# Minibinder design against a Clostridiales ACT domain-containing protein

The target is an ACT domain-containing protein from a Clostridiales bacterium.

Target sequence: MPGDFYLIDGAALPEVFHKVLRVKALLASGEAKTVSEAVEQTGLSRSAFYKYKDMIYTFRDKSKDRVVSLMFTLRDEPGVVSGILAAVAKQGCNILTLHQGLPSGNVAIFTLSIETQHSTASNDELVSEVTSLRGVVDVRVLGSE

Starting binder sequence: SEKVEEAAKEILEEIKDFPKNGSLTINESGLTAEELAELVEVLEKKKDEYFPDDPELRKLLDSVRRNIKVLIEYGQFKFIITFER

This is the structural model for those sequences.
């Protein structure tokens, strides 16, 4: 089916697709500064790279940023922060830092930095899920990388 | 363990000083999963010793313990927790 994605054992994968993945890795690491450098290093043609670059990924390759910072506005209720941590961790994110402001009026600010490269959800899906949690008034993305 | 007892004392002193300092930071990234679990229990056992008459600091300690427990449950052992007024 056109546009469908499948899982395949890398041993069954033609060499051209291994080269495409190698080119992507060289560019991501900075070992190659340009597509021309990267394809030359791997023996792949530029045309083959552009033909396939959006059609093949490693199993762990997600179209998400690696580190995301979220700012929550929370009601002053017990267990709200714990619920957020559980939801984020359950999606496979690593929690790097959490910063809790004390309540001012009826709300508190809570900032969370997470690694999302192993997440089972997109960043938009994650934000939507945590926004729906009990005691969460608002969620704002402060930055991503 | 002595490592966990020392970490617990550092956290309890940070909490004790929070009203004066306005912030605290907890970084126990050098502890194993088992040591973090022990830390949660040691903090509870020392709660009455350190904060017998301070409901606000006892609440803060409970928040620290709760955050660490959830993080351990989901395999998170390298984190930094901060609180700020």
């Amino acid at each position: 089916m056109p546009g469908d994605f499948y899982l395949i054992d890398g041993a069954a994968l033609p060499e051209v697709f291994h080269k495409v993945l190698r080119v992507k890795a060289l560019l991501a690491s900075g070992e190659a500064k340009t597509v021309s450098e990267a394809v030359e290093q791997t023996g792949l043609s530029r045309s083959a790279f552009y033909k396939y670059k959006d059609m093949i990924y490693t199993f762990r390759d997600k179209s998400k940023d690696r580190v995301v910072s979220l700012m929550f506005t929370l009601r002053d209720e017990p267990g709200v922060v714990s619920g957020i941590l559980a939801a984020v961790a359950k999606q496979g994110c690593n929690i790097l830092t959490l910063h809790q402001g004390l309540p001012s009026g009826n709300v508190a600010i809570f900032t969370l930095s997470i690694e999302t490269q192993h997440s089972t959800a997109s960043n938009d899906e994650l934000v939507s899920e945590v926004t729906s949690l009990r005691g969460v008034v608002d969620v704002r993305v402060l930055g991503s990388e | 363990s002595e490592k966990v007892e020392e970490a617990a004392k550092e956290i309890l002193e940070e909490i004790k000083d929070f009203p004066k300092n306005g912030s605290l930071t907890i970084n126990e990234s050098g502890l194993t999963a088992e040591e973090l679990a022990e830390l949660v229990e040691v903090l509870e056992k020392k709660k009455d010793e350190y904060f017998p008459d301070d409901p606000e600091l006892r609440k803060l300690l409970d928040s620290v313990r709760r955050n660490i427990k959830v993080l351990i449950e989901y395999g998170q052992f390298k984190f930094i927790i901060t609180f700020e007024r």

All structures and binding outcomes here are computational predictions, and none has been measured.

## 1. Ile26Leu, Ser29Thr, Asn67Leu

Binder Ile26 (strand 1) and Ser29 (a loop) make no steady target contact. Binder Asn67, in helix 3, rests against target Leu85 and Leu98 and hydrogen-bonds to Gln100. The thing to know about these changes is that together they weaken the predicted interaction. The variant cannot be placed reliably on the target, so contacts offer no explanation, and the starting design remains the running best.

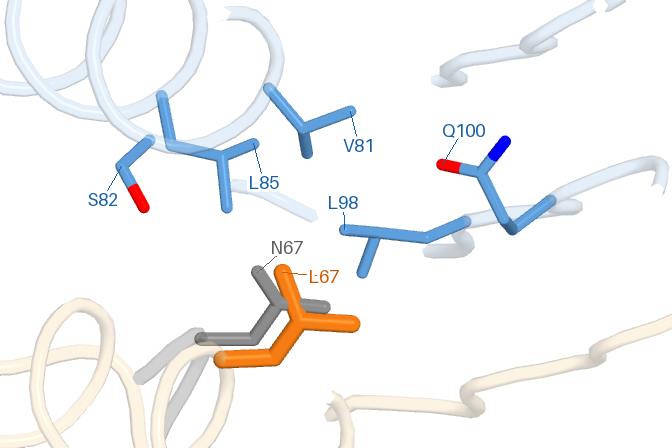
Asn67Leu near target Leu85, Leu98 and Gln100, with the old side chain gray, the new one orange and target residues blue. These views use one predicted model apiece and draw its polar contacts as dashes; some don't hold up in repeat predictions, and the text doesn't count them.

## 2. Phe18Trp, Arg66Tyr, Phe79Trp

Binder Phe18, in helix 1, lies against target Leu102. Arg66 in helix 3 grazes target Ser82, and the loop residue Phe79 grazes target Ile95 and Leu96. The model suggests that this set leaves affinity lower than before. The binding geometry is uncertain; the larger rings may be hard to accommodate, but no single change can be blamed.

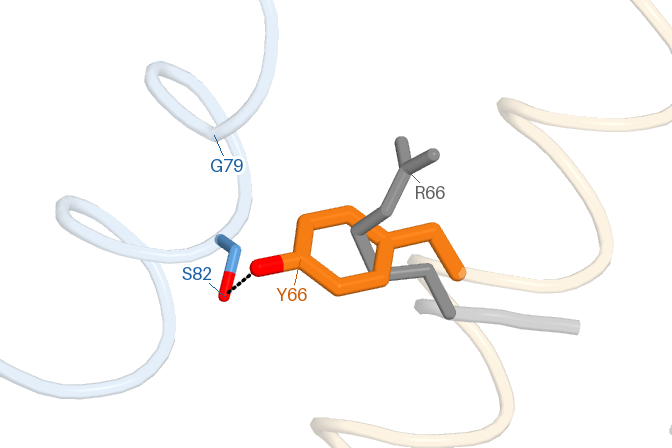
Arg66Tyr beside target Gly79 and Ser82.

## 3. Lys59Arg, Val70Ala, Lys78Ala

In binder helix 3, Lys59 brushes target Asp76, while Val70 sits on target Leu85 and Ala86. The binder's loop residue Lys78 lightly touches target Ile95 and Leu96. Our model suggests that these changes greatly hinder recognition of the target. No dependable complex emerges, though trimming Val70 plausibly removes useful hydrophobic contact with the target helix.

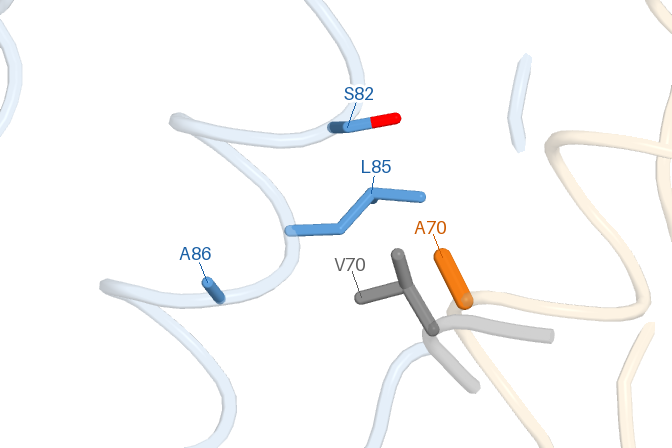
Val70Ala facing target Ser82, Leu85 and Ala86.

## 4. Ser63Arg

Binder Ser63, in helix 3, has no consistent target contact. In the Ser63Arg variant, predicted recognition is about equal to that of the running best. The arginine forms a salt bridge with target Asp76, but the attraction may only repay the cost of desolvating and ordering a long, charged side chain. The change is not kept.

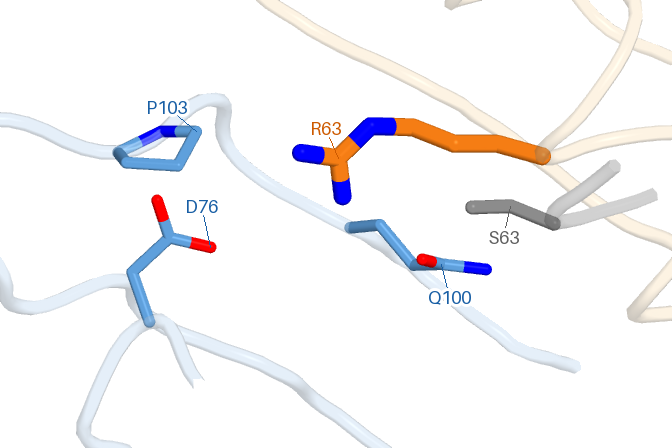
Ser63Arg with target Asp76, Gln100 and Pro103.

## 5. Ile80Val, Thr82Val, Phe83Leu

Binder strand 2 pairs with a target strand, Ile80 bonding through its backbone to target Leu96 and Leu98, and Thr82 to Leu98 and Gln100. Their side chains touch target Thr97 and His99 respectively, Thr82 also hydrogen-bonds to the Leu98 backbone, and binder Phe83 leans on target Gln100. Status of this variant: predicted affinity roughly retained from the running best.

The Thr97 contact and the threonine's extra hydrogen bond disappear, and binder Leu83 hardly reaches target Gln100, while binder Arg85 picks up target Leu102. The backbone pairing survives, which may explain the tolerance. None of the changes is kept.

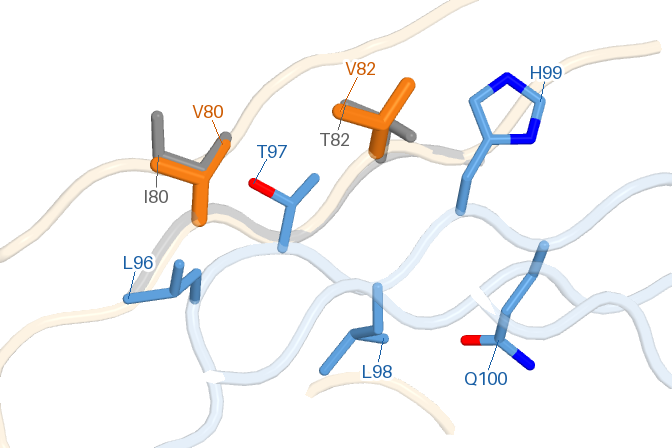
Thr82Val and Ile80Val along target Leu96 to Gln100.

## 6. Ile72Ala, Phe79Thr, Glu84Ser

Binder Ile72, in helix 3, makes no steady target contact, and Phe79 only skims target Ile95 and Leu96. Binder Glu84, in strand 2, touches and hydrogen-bonds to target His99 and pairs with the backbone of Gln100 and Leu102. After these changes, the binder is expected to gain affinity over the running best, and all three are carried forward.

Binder Thr79 hydrogen-bonds to the backbone of target Ile95 and nestles against Ile95 and Thr97. Ser84 preserves the glutamate's contacts, and Ala72 stays off the interface. A small polar residue fitting the strand edge is the likeliest benefit, although it is not tested alone.

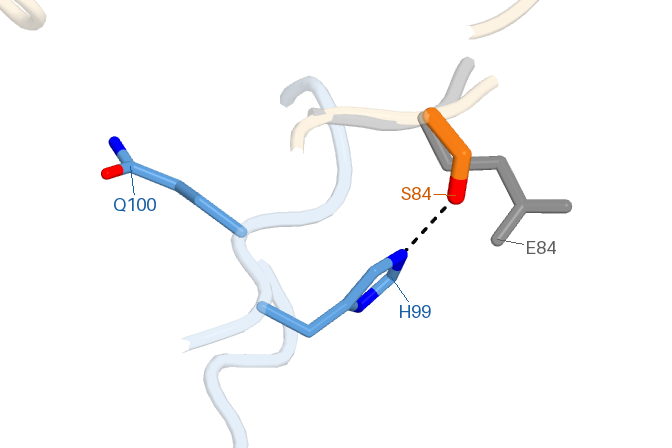
Glu84Ser next to target His99 and Gln100.

## 7. Asn67Ile

Binder Asn67 now touches target Leu85 and hydrogen-bonds to Gln100. The thing to know about Asn67Ile is that it strengthens the predicted interaction, and it joins the running best. The isoleucine gives up the hydrogen bond and settles against target Val81, Leu85 and Leu98. Filling this hydrophobic patch between the target's helix and strand appears to be worth more than the polar contact.

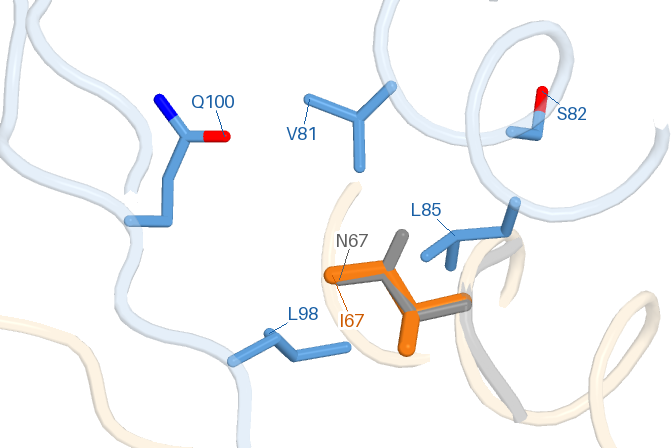
Asn67Ile among target Val81, Leu85, Leu98 and Gln100.

## 8. Ile67Ala, Tyr74Phe, Ile80Gln

Binder Ile67 fills that patch, Tyr74 in helix 3 covers target Ala86, Ala89 and Lys90, and Ile80 touches target Thr97. The model suggests that these changes leave affinity far lower than before. Binder Phe74 keeps the ring contacts, and Gln80 keeps the strand pairing but leaves target Thr97. Binder Ala67 has no steady contact at all, making the emptied patch the leading suspect.

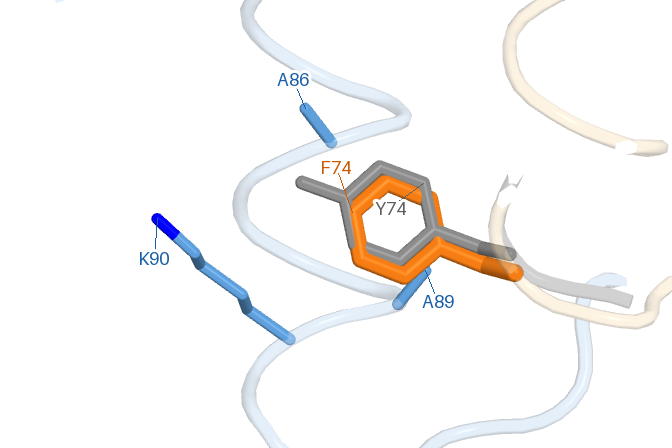
Tyr74Phe over target Ala86, Ala89 and Lys90.

## 9. Tyr74Phe, Gln76His, Ile81Val

Binder Tyr74 lies on the target helix, and Ile81 in strand 2 touches target Leu98. Between them, the loop residue Gln76 hydrogen-bonds to the backbone of target Cys93 and Ile95 and rests on Asn94 and Ile95. Our model suggests that this combination severely hinders recognition.

Binder Phe74 and Val81 retain their partners, but His76 loses hold of the target. A rigid ring probably cannot reproduce glutamine's bonding geometry. The missing tyrosine hydroxyl, shared with the previous variant, could also contribute.

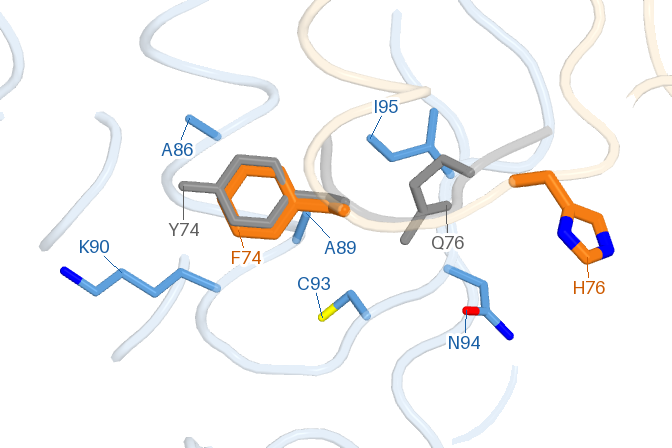
Tyr74Phe and Gln76His near target Ala86, Ala89, Lys90 and Cys93 to Ile95.

## 10. Ile67Leu, Thr79Phe, Ser84Glu

Binder Ile67 occupies the hydrophobic patch, Thr79 bonds to the backbone of target Ile95, and Ser84 bonds to target His99. In this variant, predicted recognition is much poorer than in the running best. Binder Leu67 holds only target Val81, and Phe79 forfeits the hydrogen bond. Glu84 matches the serine's contacts, so the first two changes are the likelier causes.

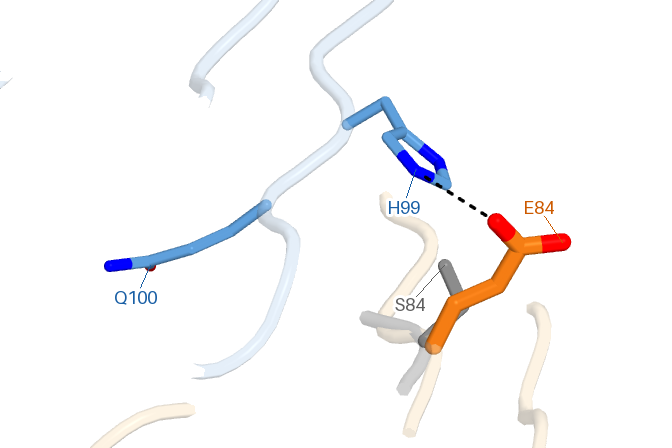
Ser84Glu beside target His99 and Gln100.

## 11. Arg85Leu

Binder Arg85, the last residue, lies against target Leu102. Status of Arg85Leu: computed affinity essentially retained from the running best. Leucine makes the same contact, suggesting that either aliphatic surface serves and the charge matters little. The running best keeps arginine.

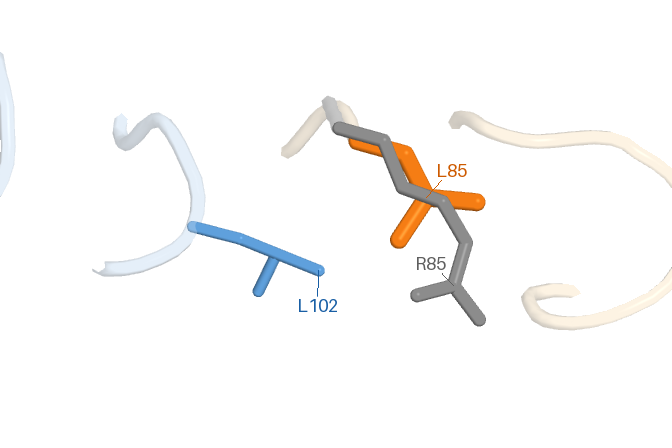
Arg85Leu alongside target Leu102.

## 12. Gln76Asn, Thr82Ile, Ser84Phe

Binder Gln76 bonds to the backbone of target Cys93 and Ile95, Thr82 to that of Leu98, and Ser84 to His99. After these changes, the binder is predicted to show a large loss in affinity relative to the running best.

Binder Ile82 touches target His99 and Phe84 spreads over His99 to Gly101. Strand pairing persists, but their side-chain hydrogen bonds are gone. Binder Asn76, apparently too short, loses steady contact, much as histidine does. Any of these losses may contribute.

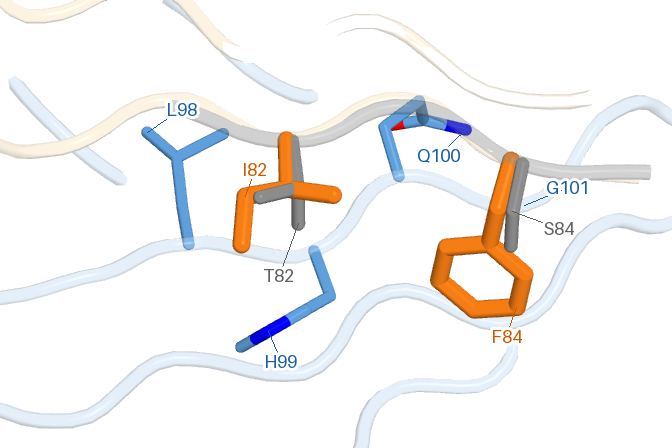
Ser84Phe and Thr82Ile along target Leu98 to Gly101.

## 13. Ile80Val

Binder Ile80 pairs with target Leu96 and Leu98 and touches Thr97. The thing to know about Ile80Val is that it leaves the predicted interaction about the same. Valine keeps the backbone bonds and drops the Thr97 contact, which therefore seems dispensable. The change is not adopted.

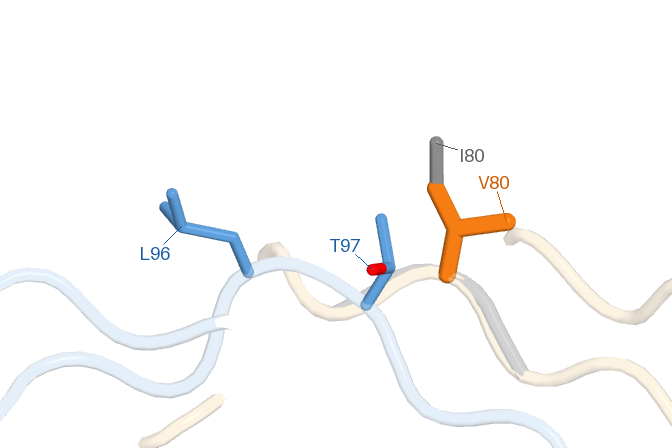
Ile80Val by target Leu96 and Thr97.

## 14. Arg66Leu, Tyr74Asp, Lys78Leu

Binder Arg66 rests on target Pro78, Tyr74 covers target Ala86, Ala89 and Lys90, and Lys78 skims target Leu96. The model suggests that this set leaves affinity much lower than before. It gives no trustworthy placement to inspect, but a short, charged aspartate is probably a poor substitute for a ring on this largely nonpolar surface.

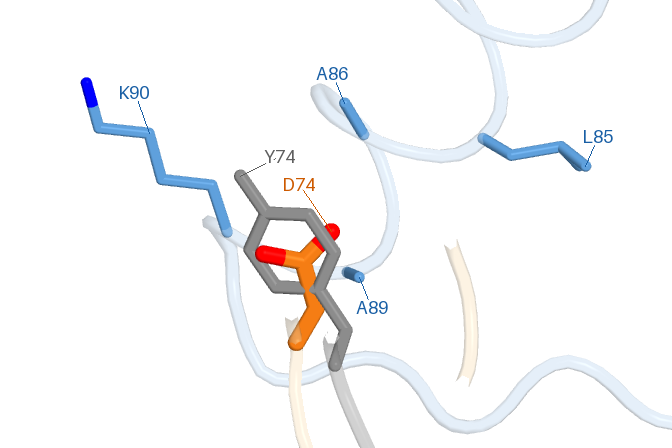
Tyr74Asp facing target Leu85, Ala86, Ala89 and Lys90.

## 15. Ile67Leu

Binder Ile67 contacts target Val81, Leu85 and Leu98. Our model suggests that Ile67Leu on its own hinders recognition. Leucine only grazes those residues, and other helix 3 contacts lapse: binder Lys59's salt bridge to target Asp76, Arg66 on target Pro78, and Val70 on target Ala86. Since the isomers differ mainly in where they branch, shape seems to govern how the helix seats.

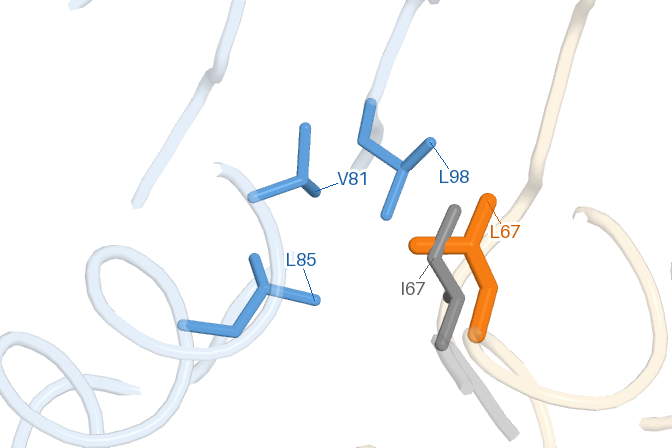
Ile67Leu with target Val81, Leu85 and Leu98.

## 16. Val64Ile, Lys78Asn, Ile80Leu

Binder Val64, in helix 3, has no steady target contact, Lys78 skims target Leu96, and Ile80 pairs with the target strand while touching Thr97. In this variant, predicted recognition is improved over the running best, and all three changes are carried forward. Each new residue keeps its predecessor's relationship to the target, so contacts do not explain the gain. Better packing within the binder is one possibility.

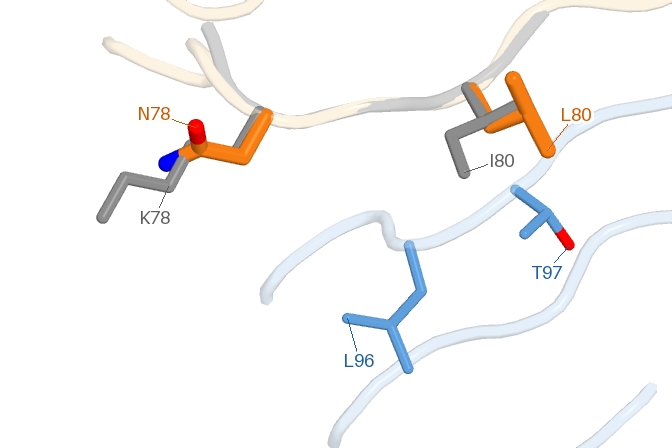
Ile80Leu and Lys78Asn near target Leu96 and Thr97.

## 17. Val70Trp, Thr82Tyr, Phe83Leu

Binder Val70 sits on target Ser82, Leu85 and Ala86, binder Thr82 bonds to the target strand, and Phe83 leans on target Gln100. Status of this variant: predicted affinity sharply diminished versus the running best.

Binder Trp70 shifts toward target Val81, Tyr82 trades its side-chain hydrogen bond for contact with target Thr97 and His99, and Leu83 makes only glancing contact. Binder Ile67 loses target Val81 and Leu85, and the Lys59 salt bridge breaks. The tryptophan's bulk may be pushing helix 3 out of place.

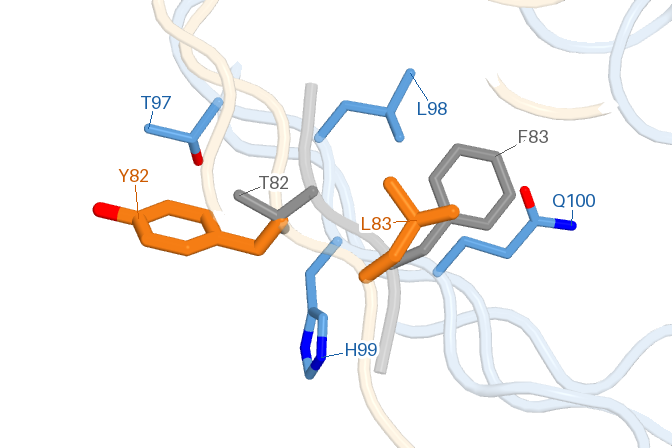
Thr82Tyr and Phe83Leu along target Thr97 to Gln100.

## 18. Ile67Leu

In the updated running best, binder Ile67 still contacts target Val81, Leu85 and Leu98. After Ile67Leu, the binder is expected to lose a great deal of affinity. Leucine again scarcely reaches the patch, and binder Lys59 and Val70 lose target Asp76 and Ala86 respectively. The repeat supports a preference for isoleucine's shape.

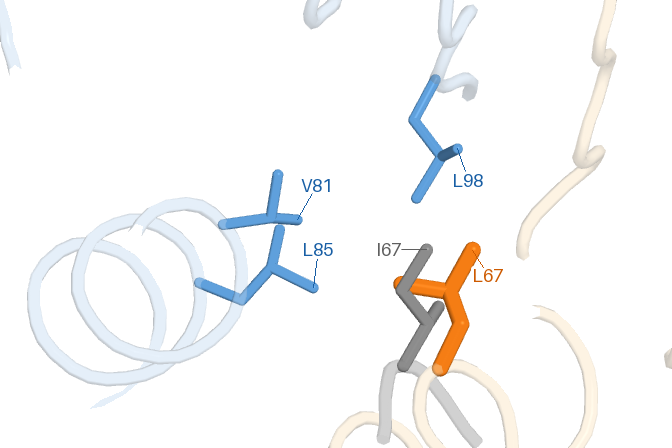
Ile67Leu facing target Val81, Leu85 and Leu98.

## 19. Ile67Arg

Binder Ile67 bridges target Val81 and Leu85 in the helix and Leu98 in the strand. The thing to know about Ile67Arg is that it greatly weakens the predicted interaction. Arginine touches target Val81 and hydrogen-bonds to Gln100 but abandons both leucines. As with the original asparagine, that bond seems a poor exchange for filling the patch.

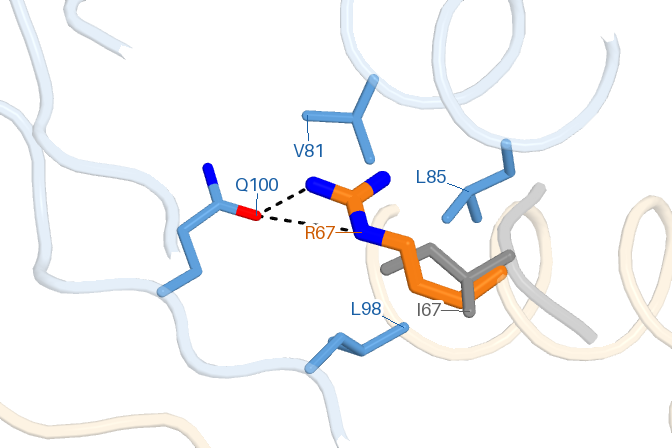
Ile67Arg among target Val81, Leu85, Leu98 and Gln100.

## What this target wants from a binder

The best design overall is variant 16, which carries Val64Ile, Asn67Ile, Ile72Ala, Lys78Asn, Phe79Thr, Ile80Leu and Glu84Ser. It has a confidently modelled interface and is predicted to bind far better than the starting design.

Final binder sequence: SEKVEEAAKEILEEIKDFPKNGSLTINESGLTAEELAELVEVLEKKKDEYFPDDPELRKLLDSIRRIIKVLAEYGQFNTLITFSR

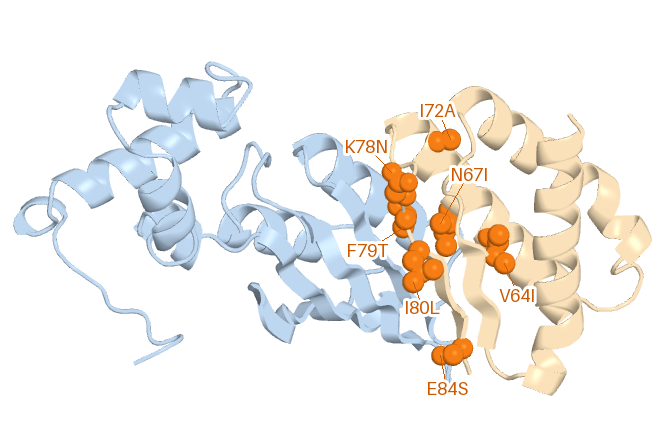
The whole final complex, with the target pale blue, the binder pale orange and side chains that differ from the start as orange spheres.

The predictions favor a binder that pairs a strand with target Leu96 to Leu102 and lays a helix across the neighboring hydrophobic surface. The clearest preference is isoleucine at binder position 67, against target Val81, Leu85 and Leu98; leucine, asparagine and arginine each do worse in single changes.

On evidence from combined changes, the predictions also favor a compact valine at binder position 70 and tyrosine at 74 on the target helix, with glutamine at 76 and threonine at 79 bonding to the target backbone around Ile95. Binder positions 80, 82 and 84 supply the strand pairing, and the best design uses leucine, threonine and serine there. Binder positions 80 and 85 tolerate some variation, and an added salt bridge from position 63 brings no clear predicted benefit.

The predictions argue against underfilling or adding charge to the hydrophobic patch, shrinking or greatly enlarging binder Val70, putting aspartate at binder position 74, and giving up the backbone-directed hydrogen bonds of binder Gln76 and Thr79.